# Fitting a two-helix minibinder to ACR

Our starting design is a 63-residue minibinder whose two helices lie against ACR from Hoylesella saccharolytica.

Target sequence: MCDLETFQLHLKMLKEGENRFKYSLDDGFFEAIDAPEVKSGKLDVELSAHRNADFFELNFHTKGWVNIPCDLCLDDMKQPIDTANRLLVKFGEAYSEDDEQVVVEENNPVLDLSWFIYEFIVLNIPIKHVHAPGKCNPEMIDMLHTHMAAQGAGDNEQQSIDPRWMKLKEIKNNIKD

Starting design: NNERLLRILRKNLKKLREMIEELRRKIESSSGAQRRIAKYLYEKYLRLYAITKYLYERVKASQ

In silico complex, binder last:
Amino acid sequence: MCDLETFQLHLKMLKEGENRFKYSLDDGFFEAIDAPEVKSGKLDVELSAHRNADFFELNFHTKGWVNIPCDLCLDDMKQPIDTANRLLVKFGEAYSEDDEQVVVEENNPVLDLSWFIYEFIVLNIPIKHVHAPGKCNPEMIDMLHTHMAAQGAGDNEQQSIDPRWMKLKEIKNNIKD
Amino acid sequence: NNERLLRILRKNLKKLREMIEELRRKIESSSGAQRRIAKYLYEKYLRLYAITKYLYERVKASQ
């Protein structure tokens, strides 16, 4: 069972200059955070935290693999992960996050790394992720190819379906029954 | 044939609806990195649902 307290970084305990940490992620990590898409994997995270007074530069290197649903068949596929990410942190009056900086209260100097690490993993996954050719559920692939070729507009197969013409609001309404 | 494809697509649509609802709840109940990820995934799965729904309707109409 994963102890999420391990991912709490106590900023005031960091020495000036370089601090190094290592984390191992497995299925327990994803279960503990109740992860939505990526629910299993095995990865190593190396954190280099550079402290300069009340400013912290956190550099993460995350390597391993995760299981993620294939875009075509929805069966799991193993996706390799190798990513480097930087997080800038400083002390301030109230906790806040924006695109590039996190502010942590000096009176509560703890930064939870777990969701940042998960975010870095998810953002490293290619936008389209499908099995290698021939590795998807062949029944689904054969049926989709056959039916799309027979019913397509006669255009090239790369443009058979384009959901950009449907607004997100219309998509949400189609889900409801 | 079409009946088997419709069953597969219907099953996939159900899985996608469940994921989308989970993500919607996480958007409403979270903040920070968790919310950013939930929003990102929510839009991704909405688009995948739209594609899958379109295919389902095309196959169904061809019977």

Helix 1 runs past the target's M143, L74 and P36. Helix 2 begins against the target's W115, Y118 and E119, then crosses E37 on its way toward L168 and I171. Every structure and outcome here is computed, with no binding measurements behind it. We compare each new design with the best so far, which we call the working design.

## 1. L41I and R58K

With L41I and R58K, the design outperforms the start in silico. In helix 2, I41 keeps the target's E37 but trades P36 for V122, while neighbouring I37 gains the target's V122 and L123. K58 gives up arginine's hydrogen bond to the target's Q151 backbone. Better nonpolar packing is a plausible explanation, though neither replacement is tested alone. Both go into the working design.

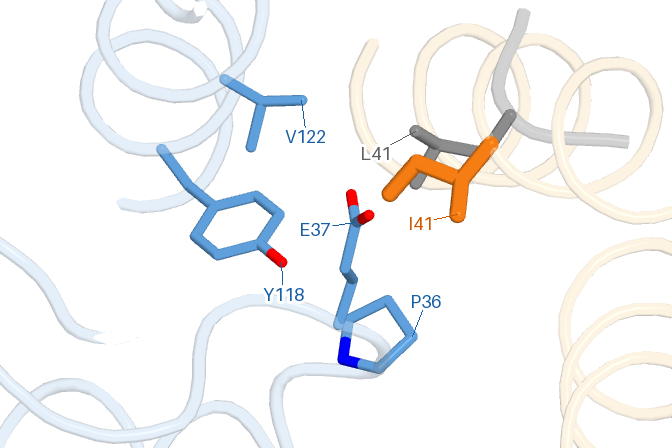
L41I near target residues P36, E37 and V122, with the old side chain gray, the new one orange and the target's residues blue. In every panel, a dashed line is a polar contact in that particular model; the text follows the consensus of the predictions, so the two can differ.

## 2. Y40H and L48V

Next come Y40H and L48V, and the pair underperforms in silico. Y40 lies across the target's V122 and L123, whereas the smaller, more polar histidine reaches only L123. Further along helix 2, valine scarcely reaches the target's D71, which leucine rests against. Either loss of coverage could matter, and we keep neither replacement.

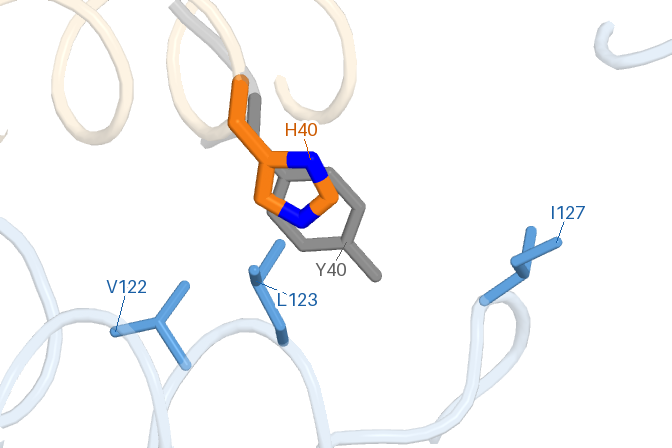
Y40H beside the target's V122, L123 and I127.

## 3. I37V and Y49S

Combining I37V with Y49S leaves performance in silico about level. Valine, one carbon shorter, releases the target's L123 but still meets W115, Y118, E119 and V122. Serine abandons tyrosine's contact with the target's I175. Both contacts appear dispensable here, but without a gain the working design stays.

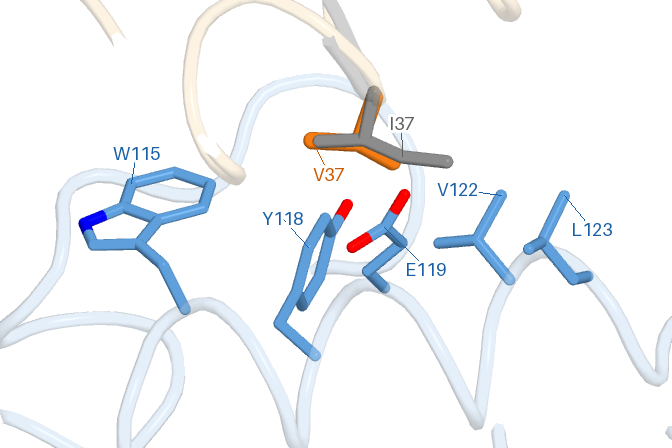
I37V among the target's W115, Y118, E119, V122 and L123.

## 4. A33Y and L46V

The design carrying A33Y and L46V underperforms by a wide margin in silico. Early in helix 2, A33 sits against the target's W115 and F116, its backbone hydrogen-bonded to E97. Tyrosine finds the target's D98 backbone but loses W115 and that bond, and binder R36 loses its E97 salt bridge, suggesting crowding. V46 also lets go of the target's L168, K172 and I175.

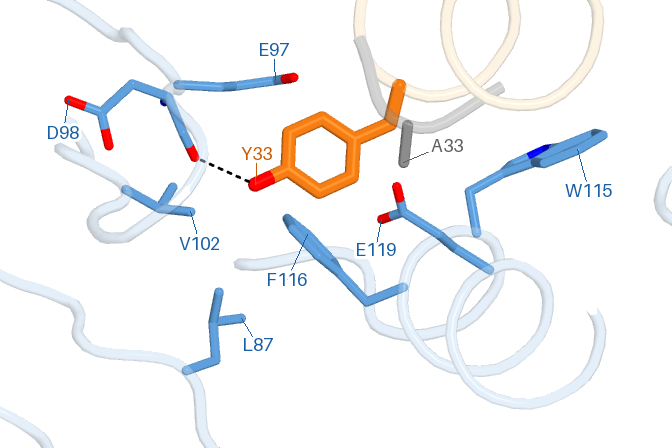
A33Y with the target's E97, D98, W115 and F116.

## 5. I37L and L48V

Pair I37L with L48V, and the design badly underperforms in silico. L37 misses the target's L123, but so does the tolerated valine, so that loss is an unlikely explanation. This time binder A33 also detaches from the target's E97, W115 and F116, perhaps because leucine branches differently. V48 again falls short of the target's D71.

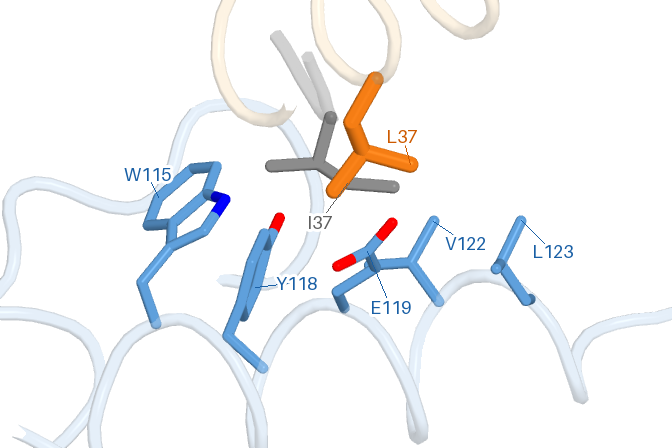
I37L against the target's W115, Y118, V122 and L123.

## 6. L23M and I41Y

L23M and I41Y together underperform in silico. M23, in helix 1, touches the target's P36 just as leucine does. Y41 adds P36 to its contacts with the target's E37 and V122, but binder I37 and Y40 both lose the target's L123. The ring may be nudging its neighbours away, and new salt bridges elsewhere do not make up the difference.

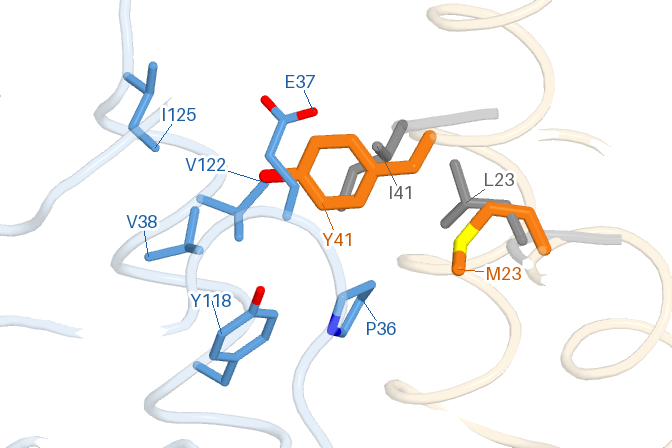
I41Y and L23M near the target's P36, E37 and V122.

## 7. N12L and L48N

For N12L with L48N, the design underperforms severely in silico. In helix 1, L12 keeps asparagine's contact with the target's L74 and adds M140. Polar N48 only grazes the target's D71, while binder L46 and Y49 come off the target's I175. A loosened helix 2 may be responsible, though we cannot separate the replacements.

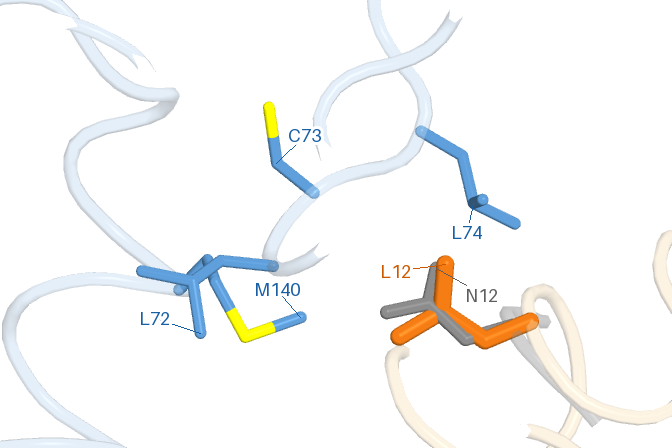
N12L beside the target's C73, L74 and M140.

## 8. N12Q and E22Y

Now take N12Q and E22Y, which underperform in silico. The longer Q12 stays on the target's L74 and hydrogen-bonds to the C73 backbone. Y22 swaps a like-charge encounter with the target's D34 for a hydrogen bond and touches P36, but sacrifices the salt bridge to target K39. Binder K15 also leaves the target's L74, so the losses may outweigh the new bonds.

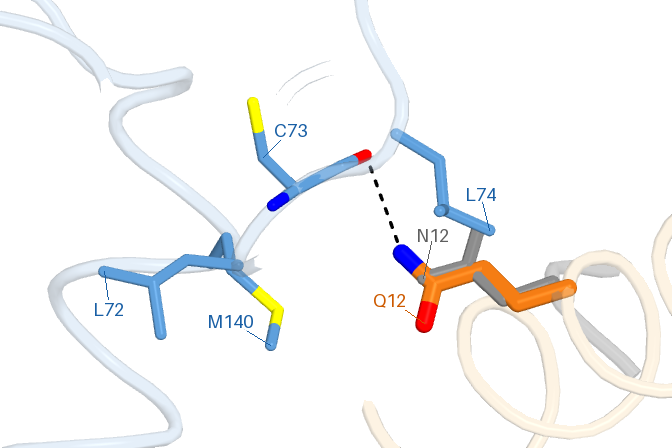
N12Q next to the target's C73 and L74.

## 9. I8F and K26M

Replacements I8F and K26M, both in helix 1, give a design that outperforms in silico. Where I8 leans on the target's charged E139, F8 meets C73 and M140, sulfur-bearing partners well suited to an aromatic ring. M26 gives up lysine's salt bridge and hydrogen bond with the target's D34, keeps P36 and gains W115. Better-matched nonpolar surfaces probably help, with the credit undivided. Both replacements join the working design.

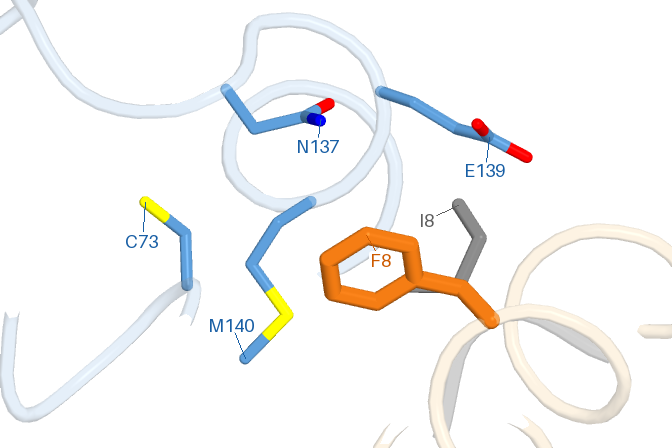
I8F among the target's C73, E139 and M140.

## 10. R4L and R47Q

With R4L and R47Q, we see essentially no change in silico. L4 only brushes the target's M143, which arginine lies against, and Q47 loses arginine's contacts with the target's L168 and I171. The binder shifts position, yet neither long side chain seems essential. The working design is unchanged.

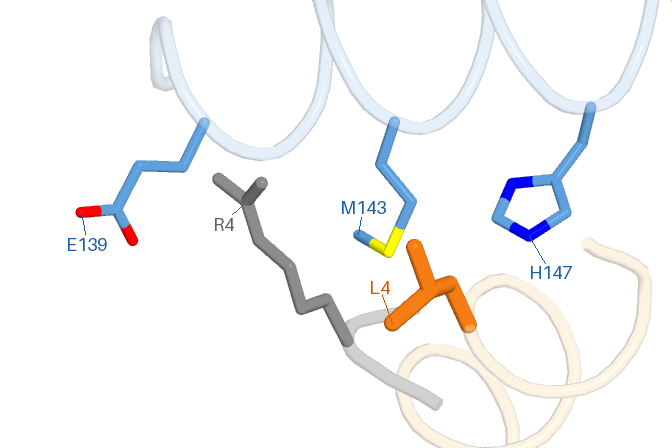
R4L near the target's E139, M143 and H147.

## 11. L5F and Y45F

Introducing L5F and Y45F makes the design underperform in silico. F5 extends leucine's contacts with the target's M143 and H147 to include M140 and L144. F45 still touches the target's E37 but has no hydroxyl to hydrogen-bond with it. Losing that bond may cost more than the extra packing returns, or the ring at position 5 may fit poorly.

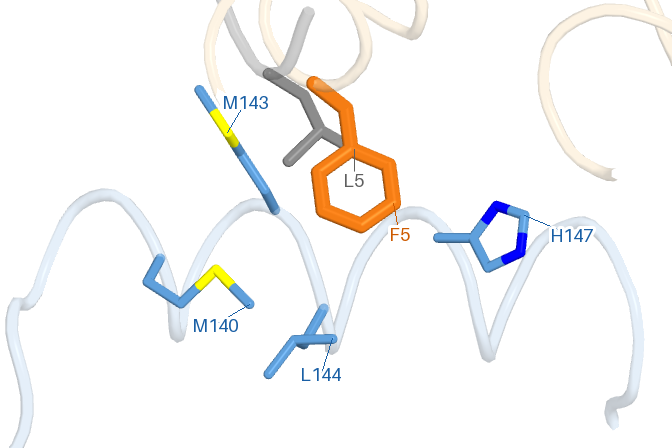
L5F against the target's M140, M143, L144 and H147.

## 12. L5M and Q34F

L5M plus Q34F underperforms drastically in silico. In the working design, L5 rests on the target's M143 and H147, and Q34 on its W115. Methionine and phenylalanine look like reasonable partners for those surfaces, but the variant cannot be placed reliably, so contacts cannot explain the result.

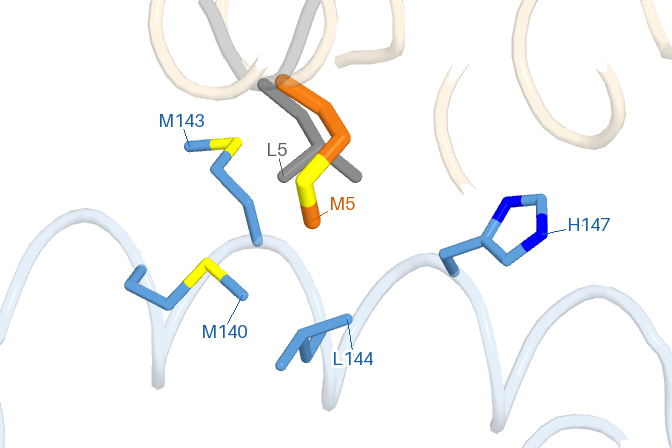
L5M near the target's M143 and H147, with the variant laid onto the earlier design's pose.

## 13. Q34R and I41L

Here Q34R accompanies I41L, and the design underperforms in silico. R34 keeps glutamine's contact with the target's W115. Restored L41 returns from the target's V122 to P36, the binder shifts, and its E22 loses the salt bridge to target K39. This fits a preference for isoleucine at 41, although arginine may contribute.

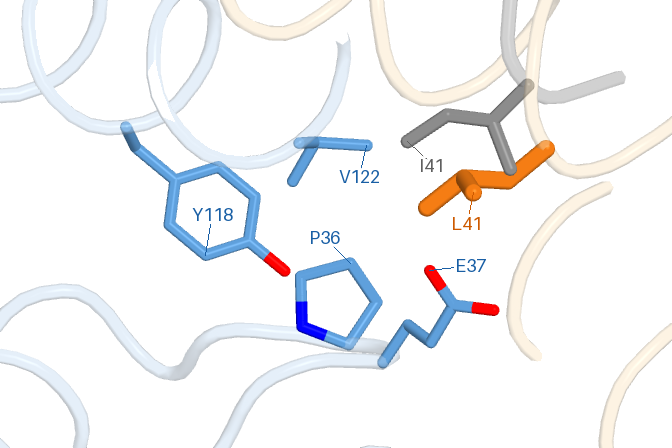
I41L with the target's P36, E37 and V122.

## 14. R4K and N12M

The R4K and N12M design underperforms in silico. Lysine preserves the charge but not arginine's contact with the target's M143, a contact that design 10 largely gives up without penalty. M12 keeps the target's L74 and adds C73. Suspicion leans toward position 12, but these contacts offer no clear reason.

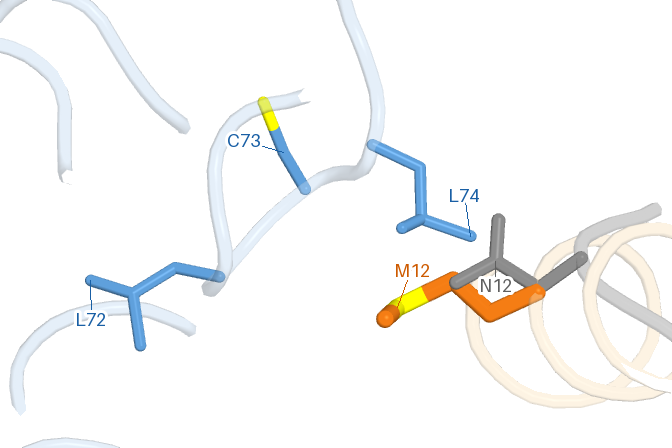
N12M beside the target's L72, C73 and L74.

## 15. K58T and S62N

K58T and S62N, at the end of helix 2, perform on a par with the working design in silico. Threonine drops lysine's faint touch on the target's Q151, and neither serine nor asparagine at 62 engages the target steadily. These positions seem peripheral, and we retain neither replacement.

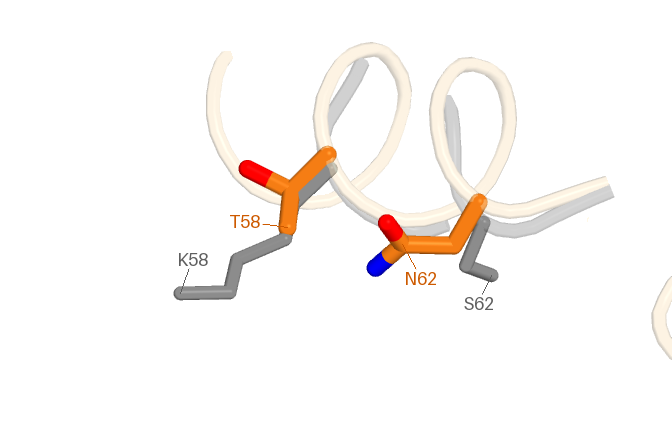
K58T and S62N, with the old binder laid onto the new pose and no target residue close enough to draw.

## 16. Y45I and L48A

When Y45I meets L48A, the design underperforms heavily in silico. I45 loses the hydrogen bond and most of the contact with the target's E37, and A48 no longer reaches its D71. The binder moves, and its K44 loses a hydrogen bond to the target's H129. Shrinking both side chains probably removes support from the middle of helix 2.

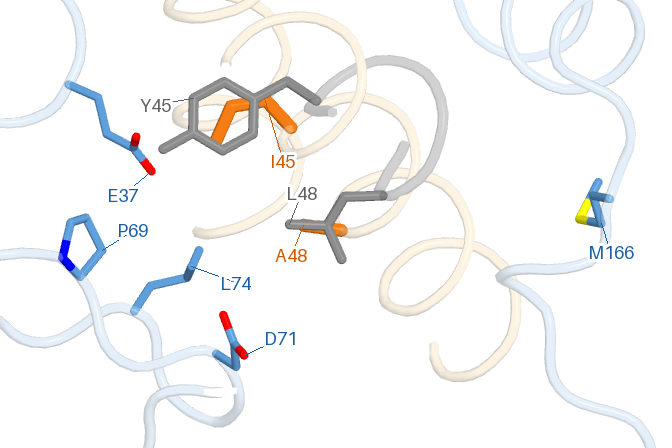
Y45I and L48A near the target's E37, D71 and L74.

## 17. N12G and A50L

With N12G and A50L in place, the design underperforms in silico. Glycine has no side chain to cover the target's L74 and tends to destabilize helices, which may matter here. L50, though larger, loses even alanine's marginal contact with the target's I171. Binder K15 regains a hydrogen bond to the target's L74 backbone, but that is not enough.

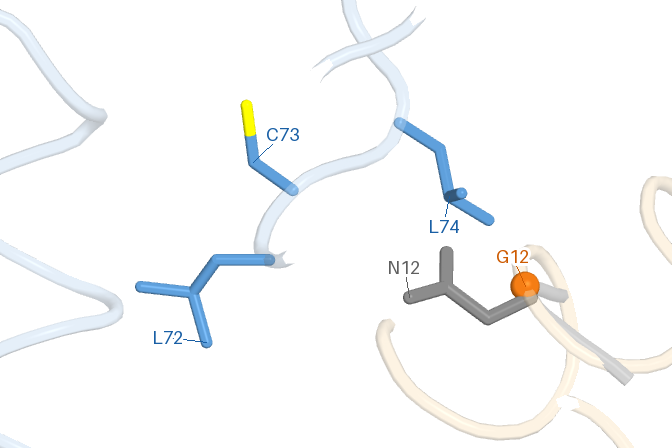
N12G next to the target's C73 and L74.

## 18. L23E and K53R

L23E combined with K53R underperforms sharply in silico. L23 normally lies on the target's P36, while K53 has no lasting target partner. Putting a charge against proline, near the target's acidic D34 and E37, could be unfavorable. With no trustworthy placement for this variant, that remains a conjecture.

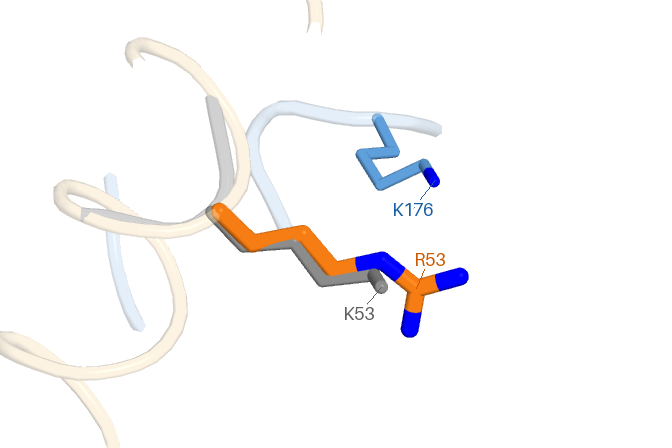
K53R near the target's K176, with the variant laid onto the earlier design's pose.

## What ACR asks of a binder

The overall best is design 9, carrying I8F, K26M, L41I and R58K. It outperforms the start by a large margin in silico, and its interface is predicted with confidence.

Final sequence: NNERLLRFLRKNLKKLREMIEELRRMIESSSGAQRRIAKYIYEKYLRLYAITKYLYEKVKASQ

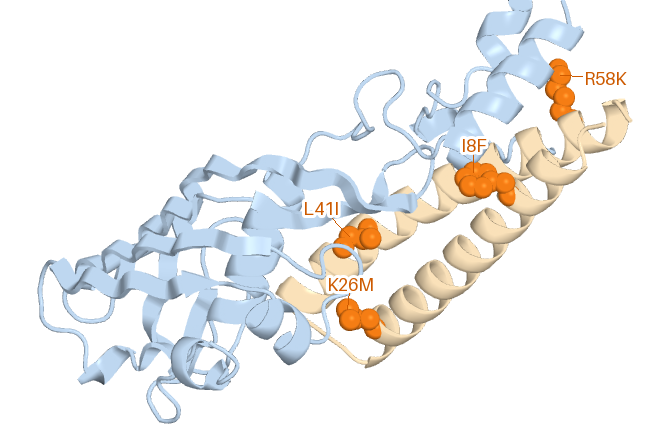
The whole final complex, with the target pale blue, the binder pale orange and side chains that differ from the start as orange spheres.

Because replacements come in pairs, our advice for individual positions is inference. The predictions favor a nonpolar core on the target's W115, Y118, V122 and L123, with small alanine at binder position 33, isoleucine or valine at 37, tyrosine at 40 and isoleucine at 41. On helix 1 they favor L5 and aromatic F8 along the target's M143 and M140, and nonpolar L23 and M26 over its P36.

Around that core, the predictions favor keeping polar partnerships: binder R36 with target E97 and E119, binder K44 and Y45 with target E37, and binder E22 with target K39. Binder N12 and L48, against the target's L74 and D71, are also best retained, since every design replacing either underperforms. Binder positions 47, 49, 58 and 62 look more forgiving. What the predictions caution against is bulk at 33 or 41, charge at 23, shortening 48, and losing the hydroxyl at 45.